Mutating an antibody Fv against a DUF6894 domain protein

The most distinctive residue of this site is a tryptophan on a helix of the target, a DUF6894 domain-containing protein from Alphaproteobacteria. Around it lie alanines, isoleucines and charged side chains, bordered by loops with several polar residues.

Target sequence: MNRFYFHIVDGQFVRDEEGQEFPGLEEAKAEAIAAARSIMREAIWAGRLPLNEGIQITDGNGTVLMTVPFRDAITIEE

Starting Fv: VH: QVQLVQSGAEVKKPGASVKVSCKAFGYTITDYSMHWVRQAPGQGLEWVGWINRVNGTTRYAQKFQGRVTMTRDTSISTAYMELSRLRSDDTAVYYCARPFGLYRQALASWGQGTMVTVSS VL: DIQMTQSPSSVSASVGDRVTIACQASQYIGDFSNWYQQRPGKAPQLLIDKNSNLYSGVPSRFSGSGSGTDFTLTINSLQPEDFATYYCQQSYELPFTFGGGTKLEIK

All structures here were computed, and every verdict on binding is a prediction from a modeled interface, with nothing measured. H: and L: mark the binder's heavy and light chains, target residues have no prefix, and numbering is sequential along each chain.

The first candidate, L:F32G in CDR-L1, left predicted affinity about the same. The phenylalanine had rested against R41 on the target helix, whereas glycine found no lasting contact. H:W50 also lost its packing on E42, and H:N55 on R48. Apparently the ring contributed little on balance. The starting design was retained.

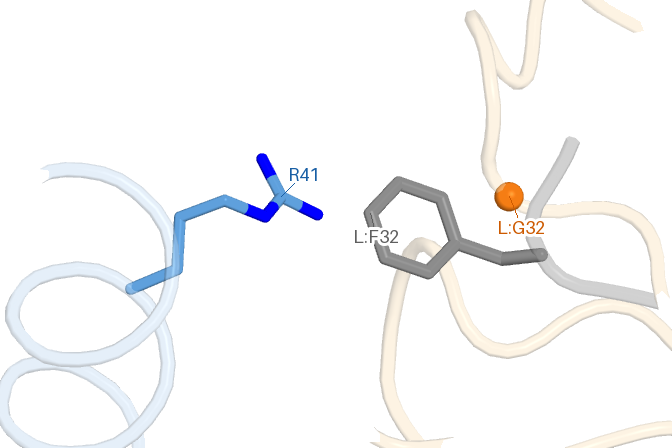
L:F32G beside target R41, with the old side chain in gray, the new residue in orange and the target's residues in blue. In every panel, a dashed line is a polar contact in that particular model; only those that persist from model to model count as bonds in the text.

H:Q105F, in CDR-H3, was predicted to boost binding. Glutamine had touched only W45, while phenylalanine lay against S38, E42 and W45, probably because a broad ring can cover successive helical turns. Elsewhere, H:R53 gained a salt bridge with E42 and H:Y103 reached F6. This became the best design so far.

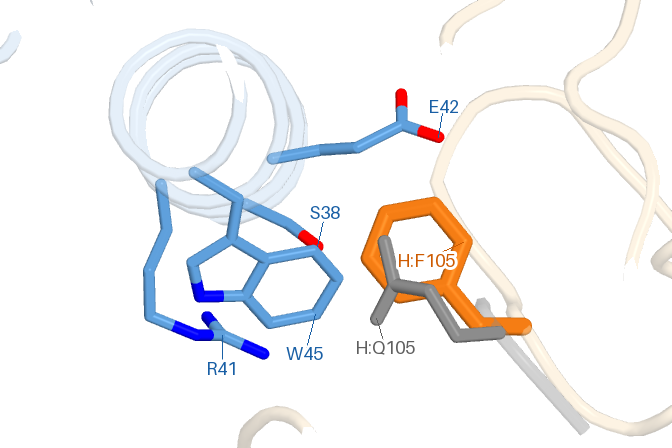
H:Q105F with target S38, R41, E42 and W45.

For H:L102I, in the same loop, the predicted effect was neutral. Leucine and isoleucine both sat against I8 and V14, which suggests that this hydrophobic patch accepts either branching pattern. Leucine stayed in place.

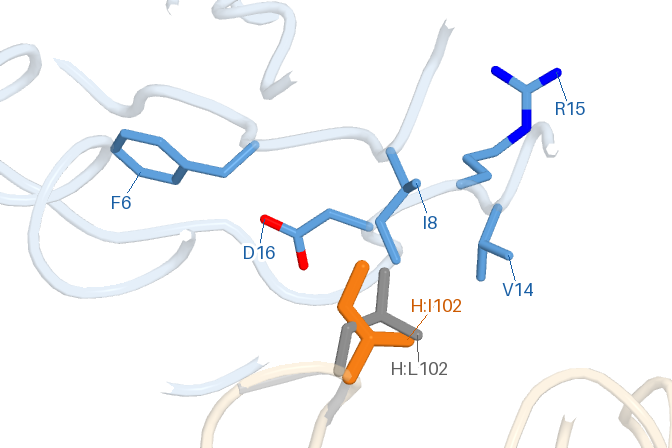
H:L102I among target F6, I8, V14, R15 and D16.

With L:F96P in CDR-L3, predicted affinity decreased sharply. Proline did not keep the phenylalanine's contact with W45, and H:F105 came off W45 too, while H:W50 left A46. H:L102 picked up I39, but H:R53 moved close to the like-charged R48. The light-chain ring may therefore both cover the tryptophan and support the heavy-chain packing around it. The mutation was dropped.

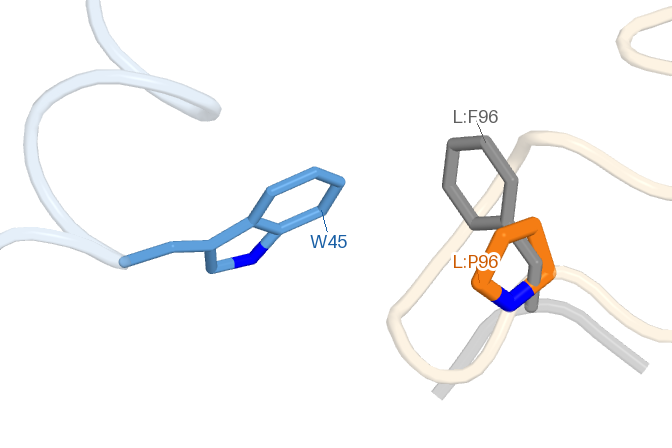
L:F96P next to target W45.

The CDR-H3 candidate H:Y103T underperformed the best design so far in silico. Tyrosine had spanned F6, A35 and I39, with its backbone hydrogen bonded to S38. Threonine kept only A35 and I39, and was presumably too short to bridge from the helix to F6 on a strand. Tyrosine was kept.

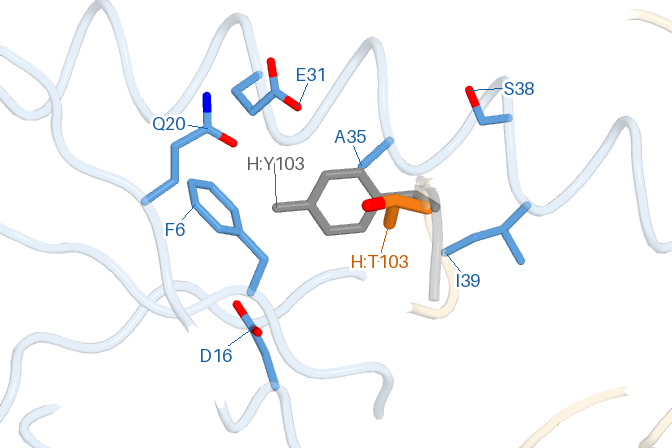
H:Y103T with target residues including F6, A35, S38 and I39.

H:W50F, in CDR-H2, was predicted to diminish binding. The indole had covered E42, W45 and A46, but the smaller ring reached only W45. Its neighbors made new contacts, H:N52 with the E42 backbone, H:R53 with E42 and H:V54 with A43, yet these seemingly could not replace the lost coverage. The candidate was set aside.

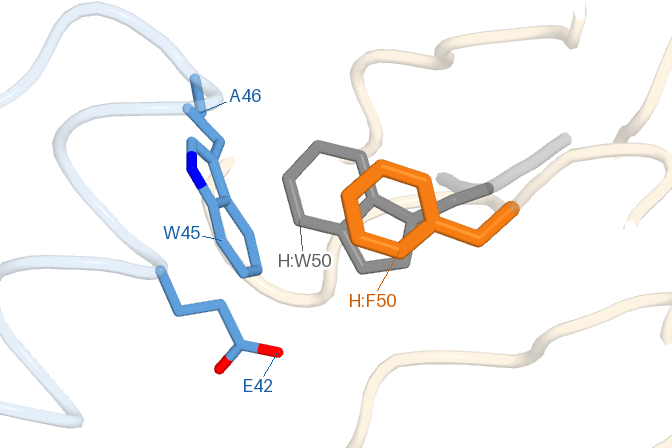
H:W50F facing target E42, W45 and A46.

The predicted effect of H:G101L in CDR-H3 was positive. Glycine had made no stable contact, whereas leucine leaned on E18, and H:R104 gained a salt bridge with E31. A glutamate offers nonpolar carbons below its charged tip, so this packing is chemically reasonable. Replacing a flexible glycine may also have steadied the loop. The mutation was carried forward alongside H:Q105F.

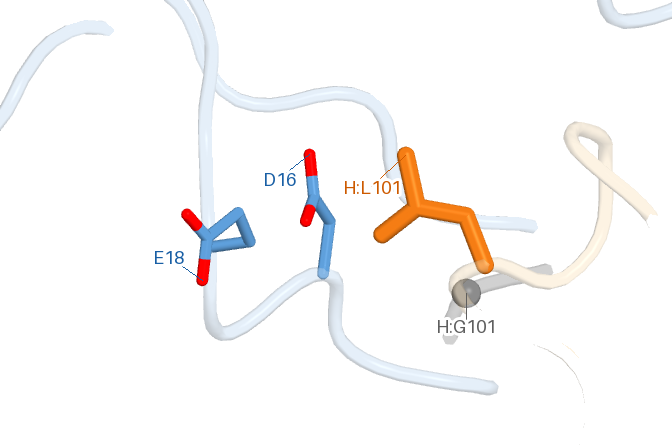
H:G101L near target D16 and E18.

H:V54E + H:L102I, spanning CDR-H2 and CDR-H3, outperformed the best design so far in silico. Valine had simply touched R48. Glutamate formed a salt bridge with it and both packed against and hydrogen bonded to Q12, although it sat near the target's negative E53. H:N55 lost its contacts with the A46 backbone and R48, and H:I102 held I8 and V14 as leucine had. The earlier neutral result for H:L102I hints that H:V54E mattered more, but that mutation was not tried alone. Both were kept.

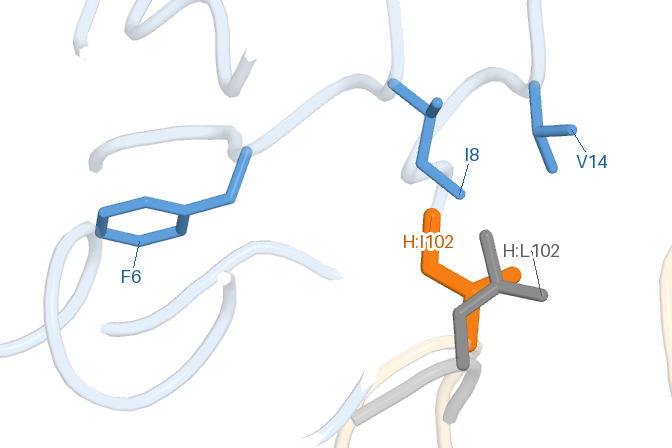
H:L102I, one mutation of the pair, with target F6, I8 and V14.

Predicted affinity increased with H:N52Y in CDR-H2. Asparagine had met only A46, while tyrosine extended over E42, A43 and A46. Alanines leave a helix surface fairly flat, which likely suits an aromatic ring. Nearby, Q12 exchanged its hydrogen bond with H:E54 for one with the backbone of H:T30. This candidate became the best design so far.

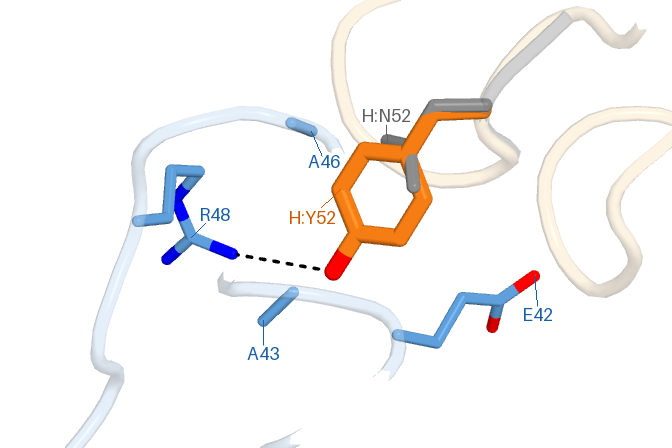
H:N52Y alongside target E42, A43, A46 and R48.

H:Y52R + H:F105V underperformed by a wide margin in silico and was discarded. The two rings had together covered the helix at S38, E42, A43, W45 and A46. The mutant could not be placed reliably on the target, so its contacts are unknown. Lost aromatic packing is a plausible cause, but the two mutations' shares cannot be separated.

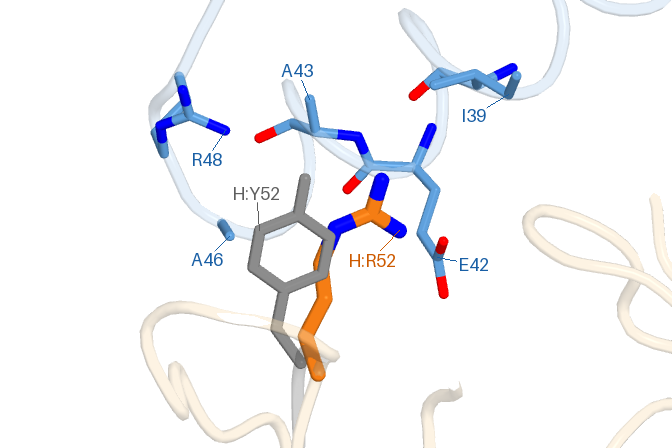
H:Y52R, overlaid on the earlier design's pose, with target I39, E42, A43, A46 and R48.

H:Y103N had a strongly negative predicted effect. By this point the CDR-H3 tyrosine lay against F6, E31, A35 and I39 and hydrogen bonded to Q20. Asparagine retained just A35 and I39, while H:R59 lost its bond to the W45 backbone and H:L101 slipped off E18. As with threonine, a short polar side chain seemed unable to fill the space, and tyrosine stayed.

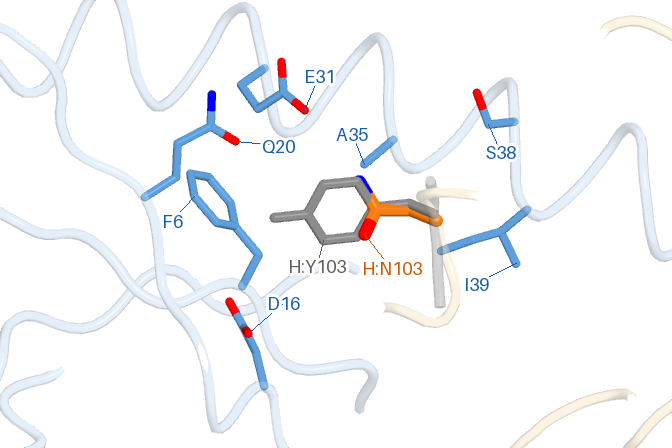
H:Y103N with target residues including F6, Q20, E31, A35 and I39.

L:F96E was predicted to diminish binding greatly. The CDR-L3 contact with W45 disappeared, and glutamate made no consistent contact in its place. With no other contacts changing, this and the proline result both suggest that the ring against W45 matters in itself. An unpaired charge in a nonpolar spot may have added to the cost. The mutation was not kept.

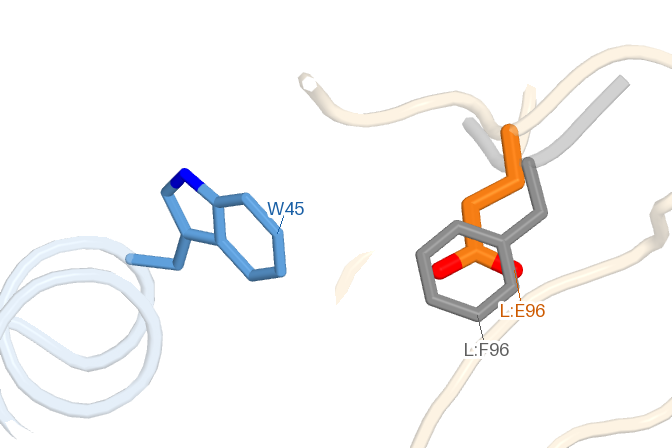
L:F96E next to target W45.

H:E54T performed on a par with the best design so far in silico. Threonine only grazed Q12 and R48, giving up the salt bridge but also avoiding the like charge of E53. Those changes may have canceled, or the salt bridge may have been worth little. Glutamate remained in CDR-H2, although its charge did not appear essential.

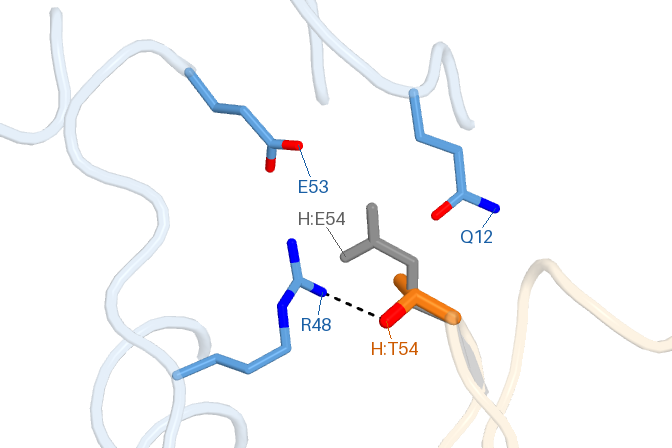
H:E54T with target Q12, R48 and E53.

For H:T57F + H:R104Y, predicted affinity decreased steeply. In CDR-H2, phenylalanine touched A46 as threonine had. In CDR-H3, arginine's hydrogen bond to Q20 and salt bridge with E31 gave way to a tyrosine that merely brushed A34 and S38. H:L101 shifted from E18 to V14 and H:I102 from I8 to F6, and H:R59 lost the W45 backbone. Removing the arginine's polar contacts is a reasonable suspect, though neither mutation was isolated. Both were dropped.

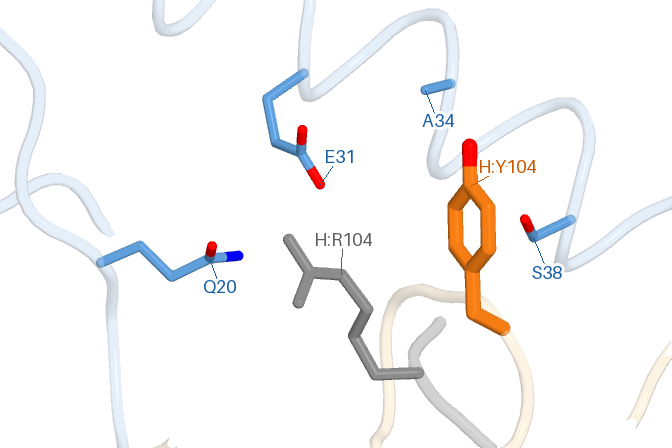
H:R104Y, one mutation of the pair, with target Q20, E31, A34 and S38.

The predicted effect of H:Y52T + H:Y103F was strongly negative, and neither was adopted. No dependable model of the complex emerged, so contacts cannot explain the result. Threonine would be expected to cover less of E42, A43 and A46, and phenylalanine lacks the hydroxyl that presumably bonded to Q20. Either or both could have been responsible.

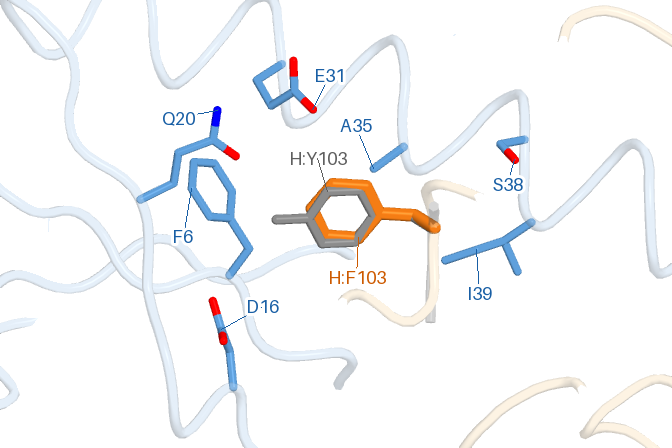
H:Y103F, overlaid on the earlier design's pose, with target residues including F6, Q20, E31, A35 and I39.

H:D31M, in CDR-H1, underperformed in silico. Methionine preserved the aspartate's contact with V14 but not its hydrogen bond to Q12, and the bonds from H:R53 and the H:T30 backbone to Q12 went too. The short, polar aspartate probably helped organize this network, and it was retained.

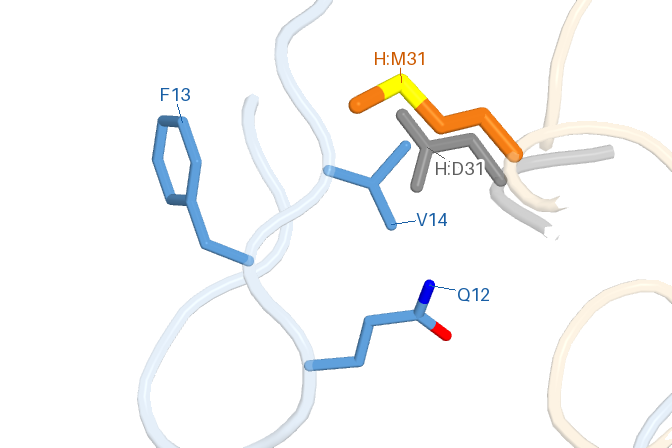
H:D31M beside target Q12, F13 and V14.

The best design overall carried H:N52Y + H:V54E + H:G101L + H:L102I + H:Q105F. It far outperformed the starting Fv in silico, and its interface was modeled with confidence.

Final Fv: VH: QVQLVQSGAEVKKPGASVKVSCKAFGYTITDYSMHWVRQAPGQGLEWVGWIYRENGTTRYAQKFQGRVTMTRDTSISTAYMELSRLRSDDTAVYYCARPFLIYRFALASWGQGTMVTVSS VL: DIQMTQSPSSVSASVGDRVTIACQASQYIGDFSNWYQQRPGKAPQLLIDKNSNLYSGVPSRFSGSGSGTDFTLTINSLQPEDFATYYCQQSYELPFTFGGGTKLEIK

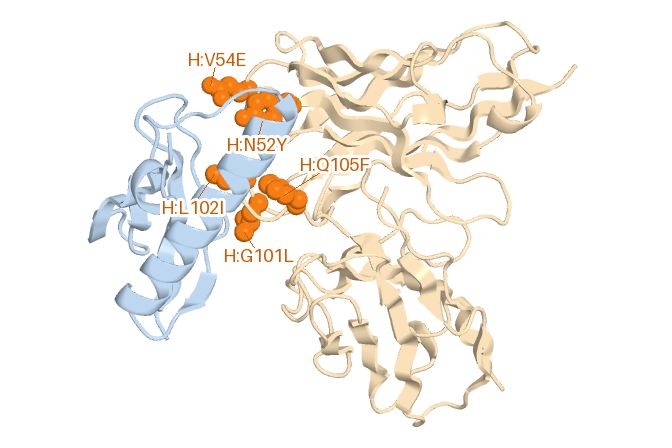
The final complex, with the target in pale blue, the binder in pale orange and side chains that differ from the start as orange spheres.

Against this target, the predictions favor broad aromatic coverage of the helix around W45: phenylalanine at L:96 and H:105, tryptophan at H:50, and tyrosine at H:52 over A43 and A46. They also favor tyrosine at H:103, long enough to reach from A35 and I39 to F6 and Q20. Aliphatic side chains suit its neighbors, with leucine at H:101 against E18 and either leucine or isoleucine at H:102 against I8 and V14.

Among the polar positions, the models prefer aspartate at H:31 for the Q12 network and probably arginine at H:104 for Q20 and E31, though the latter rests on a double mutation. There is more freedom at H:54, where glutamate and threonine fared alike, and at L:32, which tolerated glycine. For predicted binding, the changes to avoid are shrinking the aromatics at H:50 and H:103, putting proline or a negative charge at L:96, and trading hydrogen-bonding partners for hydrophobic bulk.